# Side-chain changes in a minibinder against a minor structural protein

A tyrosine on one helix of the target, a minor structural protein, meets all three helices of a 68-residue minibinder. None of these binders has been made or assayed; structures and binding effects alike are computed.

Target sequence: MGHTVGNGQCYAASAEYSGYLGGCGLGAGTKYGFSHVVGDTSSAADIGSSYDWKAVGWKVIFNPSYNQLVTGAIVNIKRGGQWGTGWTVDAVYGHTGIIYGLSGGKIQTYEQNAEQGQIIAKYNRIYFNSSIASIVIPPK

Starting binder: QNRDKLSYYSKDIQIIVEAFLEAFGFETAEEALRSFRRRSARRGASSEDKRSFEAMIRILMAQRAAAN

Structure prediction before any mutation:
Amino acid sequence: MGHTVGNGQCYAASAEYSGYLGGCGLGAGTKYGFSHVVGDTSSAADIGSSYDWKAVGWKVIFNPSYNQLVTGAIVNIKRGGQWGTGWTVDAVYGHTGIIYGLSGGKIQTYEQNAEQGQIIAKYNRIYFNSSIASIVIPPK
Amino acid sequence: QNRDKLSYYSKDIQIIVEAFLEAFGFETAEEALRSFRRRSARRGASSEDKRSFEAMIRILMAQRAAAN
Repeated sequence: MGHTVGNGQCYAASAEYSGYLGGCGLGAGTKYGFSHVVGDTSSAADIGSSYDWKAVGWKVIFNPSYNQLVTGAIVNIKRGGQWGTGWTVDAVYGHTGIIYGLSGGKIQTYEQNAEQGQIIAKYNRIYFNSSIASIVIPPK
Repeated sequence: QNRDKLSYYSKDIQIIVEAFLEAFGFETAEEALRSFRRRSARRGASSEDKRSFEAMIRILMAQRAAAN
């Protein structure tokens, strides 16, 4: 069973992870208020472009191929993107999570506010070529 | 064992530390601690937050070692 982080939205899980690891402050009701903002912060799909990740030493890859994915990255799914069997993510907000594995042609993630509701849980996602808006990679 | 120590920490921090440890695949607690300290040094995060994260790293890595 997972547990609820911050305000229960998907953004909050990525915000906690980013905050502890020295990334940008993503807000979302966590103790890590907004920092390094350069764009609109209302959509998880835009996390890669909404913050100056370079200023905190993180790397962004937009529209990554499967081979460009790395464990430890925050993954951000396009508005209305396919993310798992039969799930189309929110058309306004997109979705976000944390990659912990890349095996079997799939993406293993920690995500909040997905199929199991407003709790963090583990998922095993089918990679769809056009679904990922960006990944944000913490420094070595 | 270390199961009783987990009751001192919120489940929020445990899950985030689990994500960190699984994502990077550290072999030892020392490796994980060095990595966390390097990454967290760039923020003004509270000393209490950093200590809690590090304590959870030690607990979870000790549990992994005991299971092997």

Each round modifies the current lead, initially the starting binder. Residues are the binder's unless assigned to the target.

## Round 1: A19L/F20I

Ala19 touches target Tyr110, and Phe20 target Leu21. The variant is predicted to associate less readily than the current lead. Both replacements reach target Tyr17, and Leu19 adds target Ile98, but losing the ring at 20 may outweigh this.

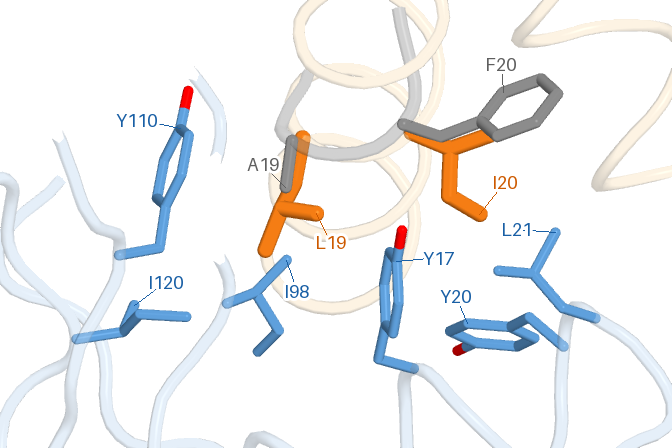
A19L/F20I (old side chains gray, new orange) beside target Tyr17, Leu21 and Tyr110 (blue). Each close-up shows one of several predicted models, with close polar atoms joined by dashes; the description keeps to bonds found in a majority of the models.

## Round 2: F20N/F36Y

Both phenylalanines contact target Leu21, and Phe36 also meets target Tyr20. Following these changes, predicted binding is sharply reduced. No reliable binding geometry emerges; polar groups may suit this greasy patch poorly.

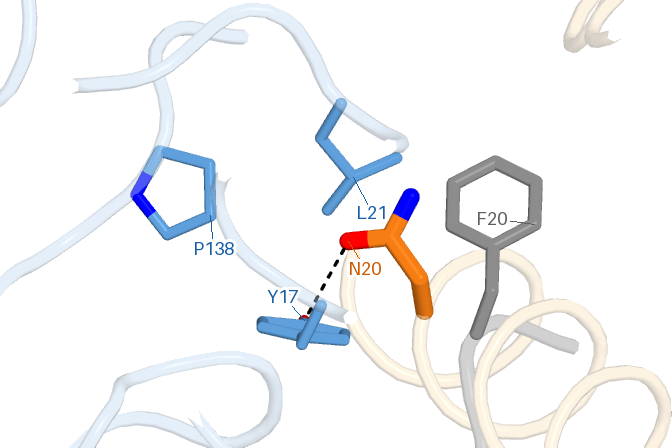
F20N near target Tyr17, Leu21 and Pro138.

## Round 3: I13V/E18M/R39D

Ile13 touches target Tyr20, Glu18 grazes target Tyr110, and Arg39 lies against target Leu21 and Lys140, hydrogen-bonding to the target's Pro139 backbone. The binder is expected to lose affinity. Val13 and Met18 keep similar contacts, whereas Asp39 scarcely reaches the target, a likely cause.

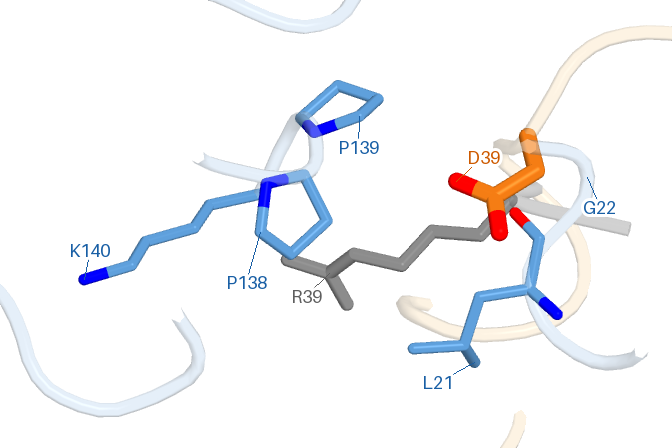
R39D near target Leu21, Pro139 and Lys140.

## Round 4: F24H/R42L

Phe24 rests on target Gly72, and Arg42 hydrogen-bonds to the target's Val56 backbone. The modelled variant associates less readily. Both replacements merely brush the surface, so lost packing or the missing hydrogen bond could be responsible.

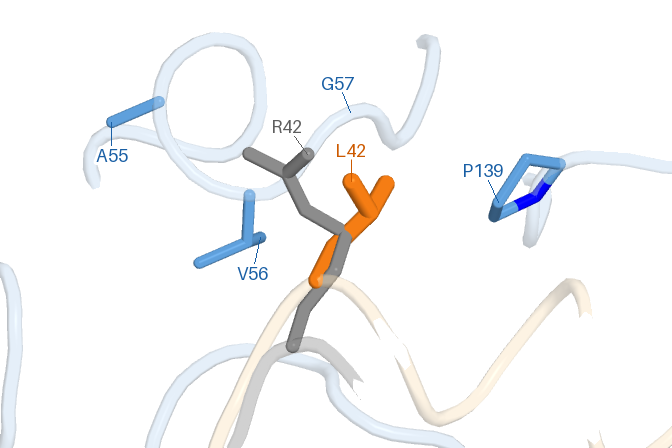
R42L near target Val56, Gly57 and Pro139.

## Round 5: E18V/R39H/D49Q

Glu18 skims target Tyr110, Arg39 spans target Leu21, Pro139 and Lys140, and Asp49 forms a salt bridge with target Lys31. Predicted binding is reduced. His39 keeps the backbone hydrogen bond but leaves target Lys140, and Gln49 contacts target Lys31 without pairing charges. No single cause is isolated.

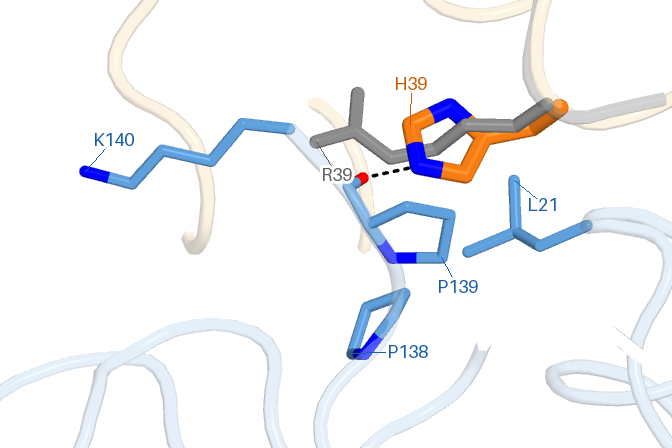
R39H near target Leu21 and Pro139.

## Round 6: A19K/R39L/R43M

Ala19 meets target Tyr110, Arg39 target Leu21, and loop residue Arg43 target Gly19, Gly22 and Gly23. A large loss in affinity is expected. The binder cannot be placed reliably, perhaps because Lys19 brings charge into hydrophobic surroundings.

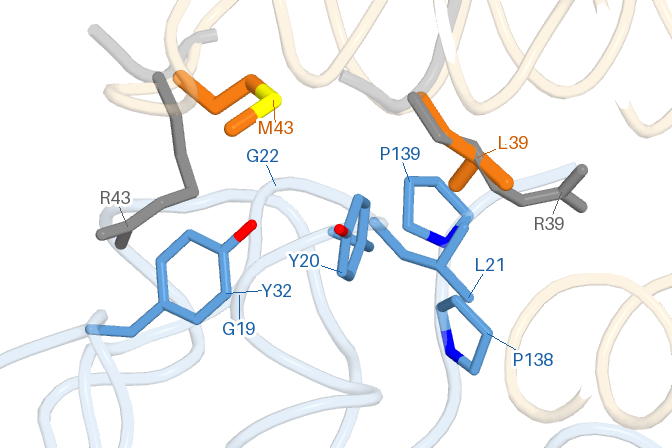
R39L/R43M near target Gly19, Leu21 and Pro139.

## Round 7: I15W/E22F/R42F

Ile15 contacts target His3, Tyr110 and Ile120; Glu22 hydrogen-bonds to target Tyr110 and pairs with target Lys122; Arg42 holds target Val56. The variant is predicted to associate less readily. Trp15 reaches target Ala13, Tyr17 and Ile98, but the phenylalanines forfeit the polar bonds, probably offsetting that packing.

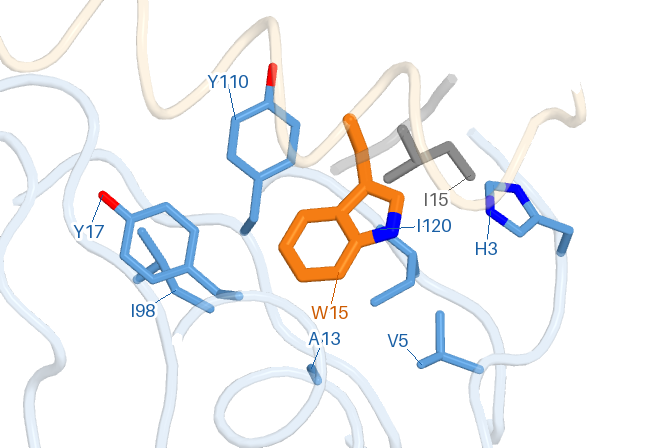
I15W near target Ala13, Tyr17 and Ile98.

## Round 8: A19I/E22D

On the first helix, Ala19 and Glu22 both touch target Tyr110. Following these changes, predicted binding is enhanced, and the variant becomes the current lead. Ile19 adds target Tyr17 and Ile98, while Asp22 preserves the hydrogen bond and salt bridge. Filling hydrophobic space without sacrificing polar bonds plausibly explains the pair's gain.

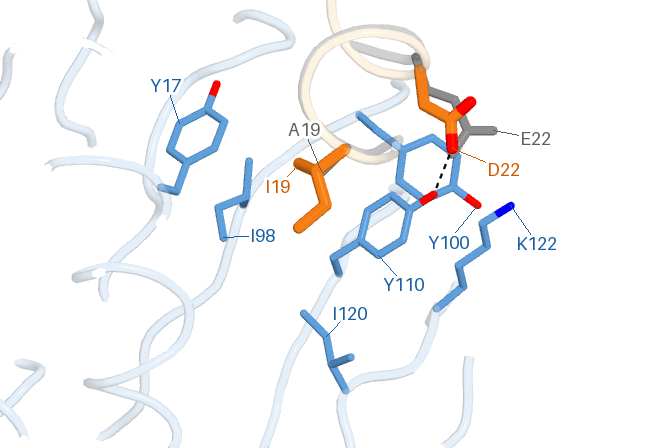
A19I/E22D near target Tyr17, Ile98, Tyr110 and Lys122.

## Round 9: F24D/R42M

Phe24 sits against target Gly72, while Arg42 now only grazes target Val56. The binder is expected to lose affinity. Neither replacement holds a contact, and Ala23 leaves target Tyr100, suggesting that this end of the first helix loosens.

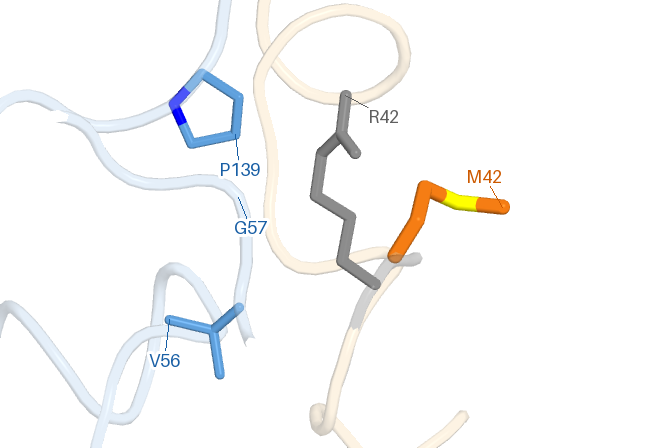
R42M near target Val56, Gly57 and Pro139.

## Round 10: D22W/F24A/D49V

Asp22 and Asp49 pair with target Lys122 and Lys31, respectively, and Phe24 covers target Gly72. The modelled variant associates far less readily. Its placement is uncertain; removing both acids and a ring may strip away too much anchoring.

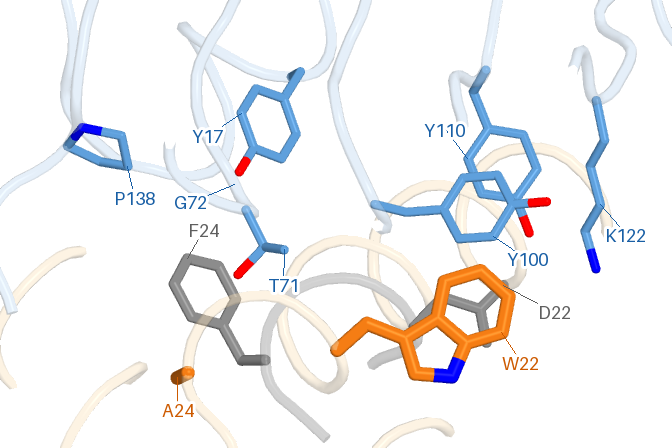
D22W/F24A near target Gly72, Tyr100 and Lys122.

## Round 11: F20H/A45E/F53M

Phe20 contacts target Leu21, Ala45 brushes target Gly19 and Tyr32, and Phe53 meets target Tyr20. Predicted binding is essentially unaltered, and the current lead stays. His20 retains target Leu21 and hydrogen-bonds to target Tyr20, which Met53 still touches; Glu45 remains peripheral. Histidine's ring may stand in for phenylalanine's.

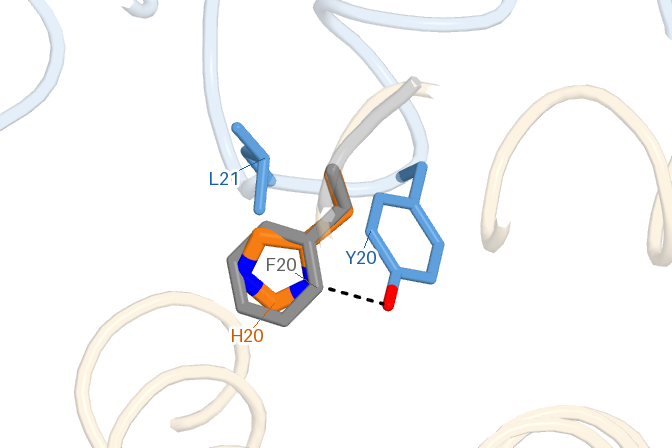
F20H near target Tyr20 and Leu21.

## Round 12: D49N/Q63E

On the third helix, Asp49 engages target Tyr20, Lys31 and Tyr32, while Gln63 has no stable partner. Expected affinity roughly matches that of the current lead, which is retained. Asn49 rests against target Lys31 without a salt bridge, suggesting that this charge pair is dispensable.

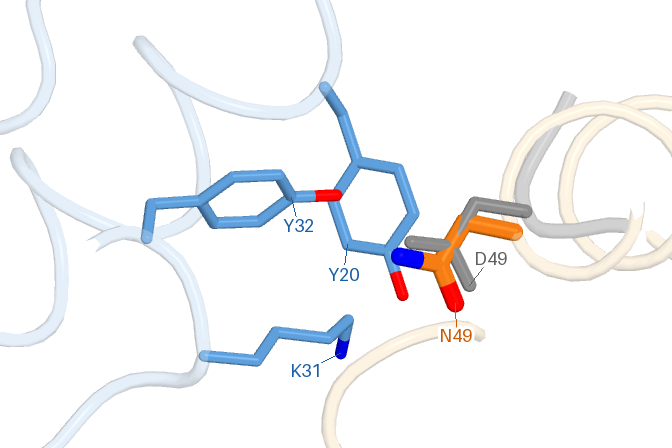
D49N near target Tyr20, Lys31 and Tyr32.

## Round 13: E18S/R39L/A45L

Glu18 skims target Tyr110, Arg39 hydrogen-bonds to the target's Pro139 backbone, and Ala45 grazes target Tyr32. The variant is predicted to associate more readily and becomes the current lead. Leu39 nestles against target Leu21 and Pro139, and Leu45 against target Tyr20 and Tyr32; Ser18 stays marginal. Added hydrophobic contact probably helps, suggesting that R39L's companions drove the loss in round 6.

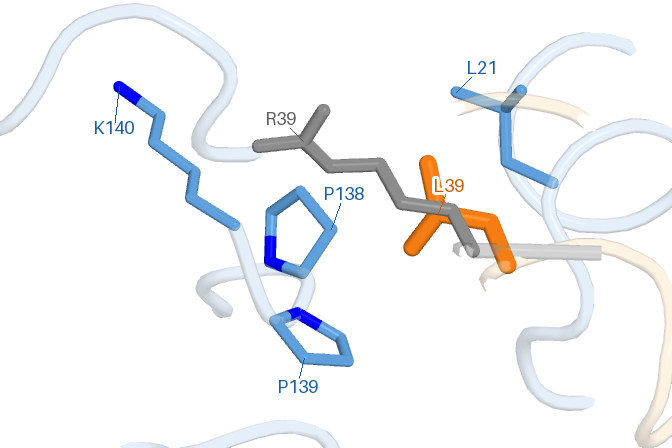
R39L near target Leu21 and Pro139.

## Round 14: D12R/I19M/F20V

Asp12 lies near the like-charged target Glu16, Ile19 contacts target Tyr17, Ile98 and Tyr110, and Phe20 meets target Leu21. Predicted binding is reduced. Arg12 pairs with target Glu16 but approaches the positive target Lys31; Met19 loses target Ile98, and Val20 target Leu21. These costs may exceed the salt bridge's benefit.

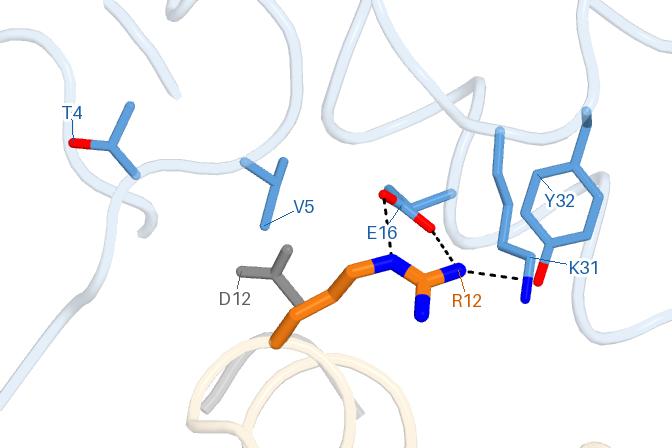
D12R near target Glu16 and Lys31.

## Round 15: I15A/L39P/D49P

Ile15 touches target His3 and Ile120, Leu39 target Leu21 and Pro139, and Asp49 target Lys31. A large loss in affinity is expected. No dependable complex emerges; prolines probably disrupt the second and third helices, while alanine offers less packing.

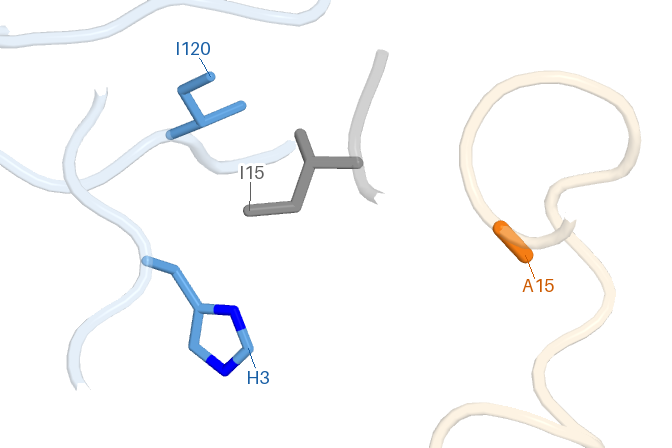
I15A, overlaid on the earlier design's pose, near target His3 and Ile120.

## Round 16: A23S/F36W

Ala23 touches target Tyr100, and its backbone hydrogen-bonds to target Thr71; Phe36 brushes target Tyr20 and Leu21. The modelled variant associates about as readily as the current lead and is not kept. Ser23 and Trp36 add hydrogen bonds to the target backbone at Ile99 and Tyr20, respectively, perhaps only replacing bonds to water.

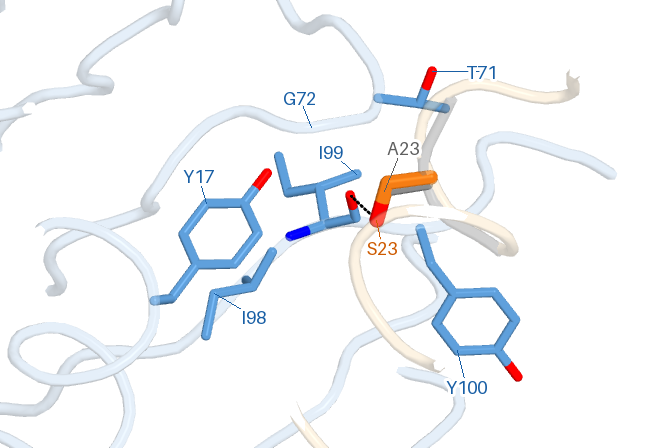
A23S near target Thr71, Ile99 and Tyr100.

## Round 17: R43K/M56I

Arg43 hydrogen-bonds to the target backbone at Gly19 and Gly23, while Met56 makes no lasting target contact. Following these changes, predicted binding is enhanced, and both are kept. Lys43 hydrogen-bonds to target His36 instead, and Ile56 stays off the interface. The new bond may help, but the contacts do not settle the cause.

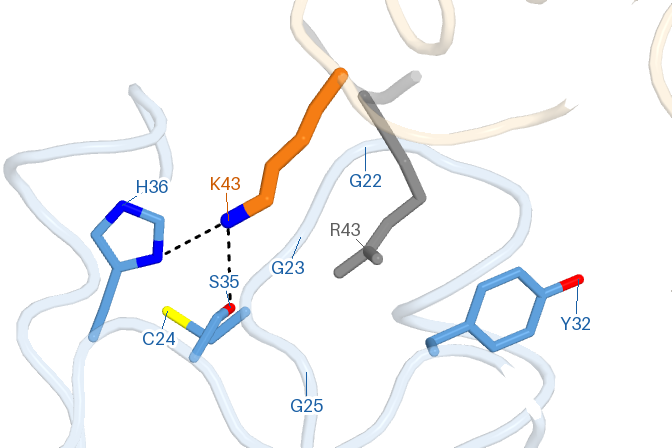
R43K near target Gly23, Tyr32 and His36.

## E18S/A19I/E22D/R39L/R43K/A45L/M56I

The round 17 variant ranks best overall, with predicted binding far better than the start's.

Final sequence: QNRDKLSYYSKDIQIIVSIFLDAFGFETAEEALRSFRRLSARKGLSSEDKRSFEAIIRILMAQRAAAN

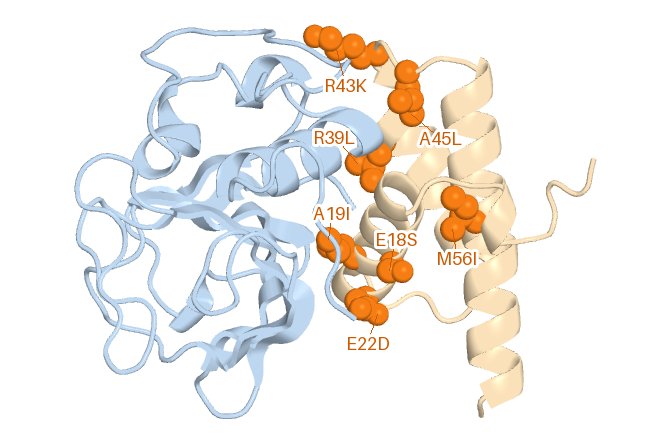
The final complex, with the target pale blue, the binder pale orange and side chains differing from the start as orange spheres.

## What the target wants from a binder

The predictions favor a hydrophobic face on the first helix: Ile15 against target Ile120, Ile16 against target Tyr17 and Tyr20, and Ile19 among target Tyr17, Ile98 and Tyr110. They also favor a ring at 20 beside target Leu21, an acid at 22 bonding to target Tyr110, and phenylalanine at 24.

Elsewhere, they favor leucine at 39 against target Leu21 and Pro139, leucine at 45 against target Tyr20 and Tyr32, Arg42 reaching the target backbone, and Lys43 reaching target His36. Position 49 appears to accept aspartate or asparagine.

Changes to avoid include charge at 19, small non-aromatic residues at 20 or 24, bulky aromatics at 22, aspartate at 39 and prolines within helices. Because every round combines changes, these single-position preferences remain inferences.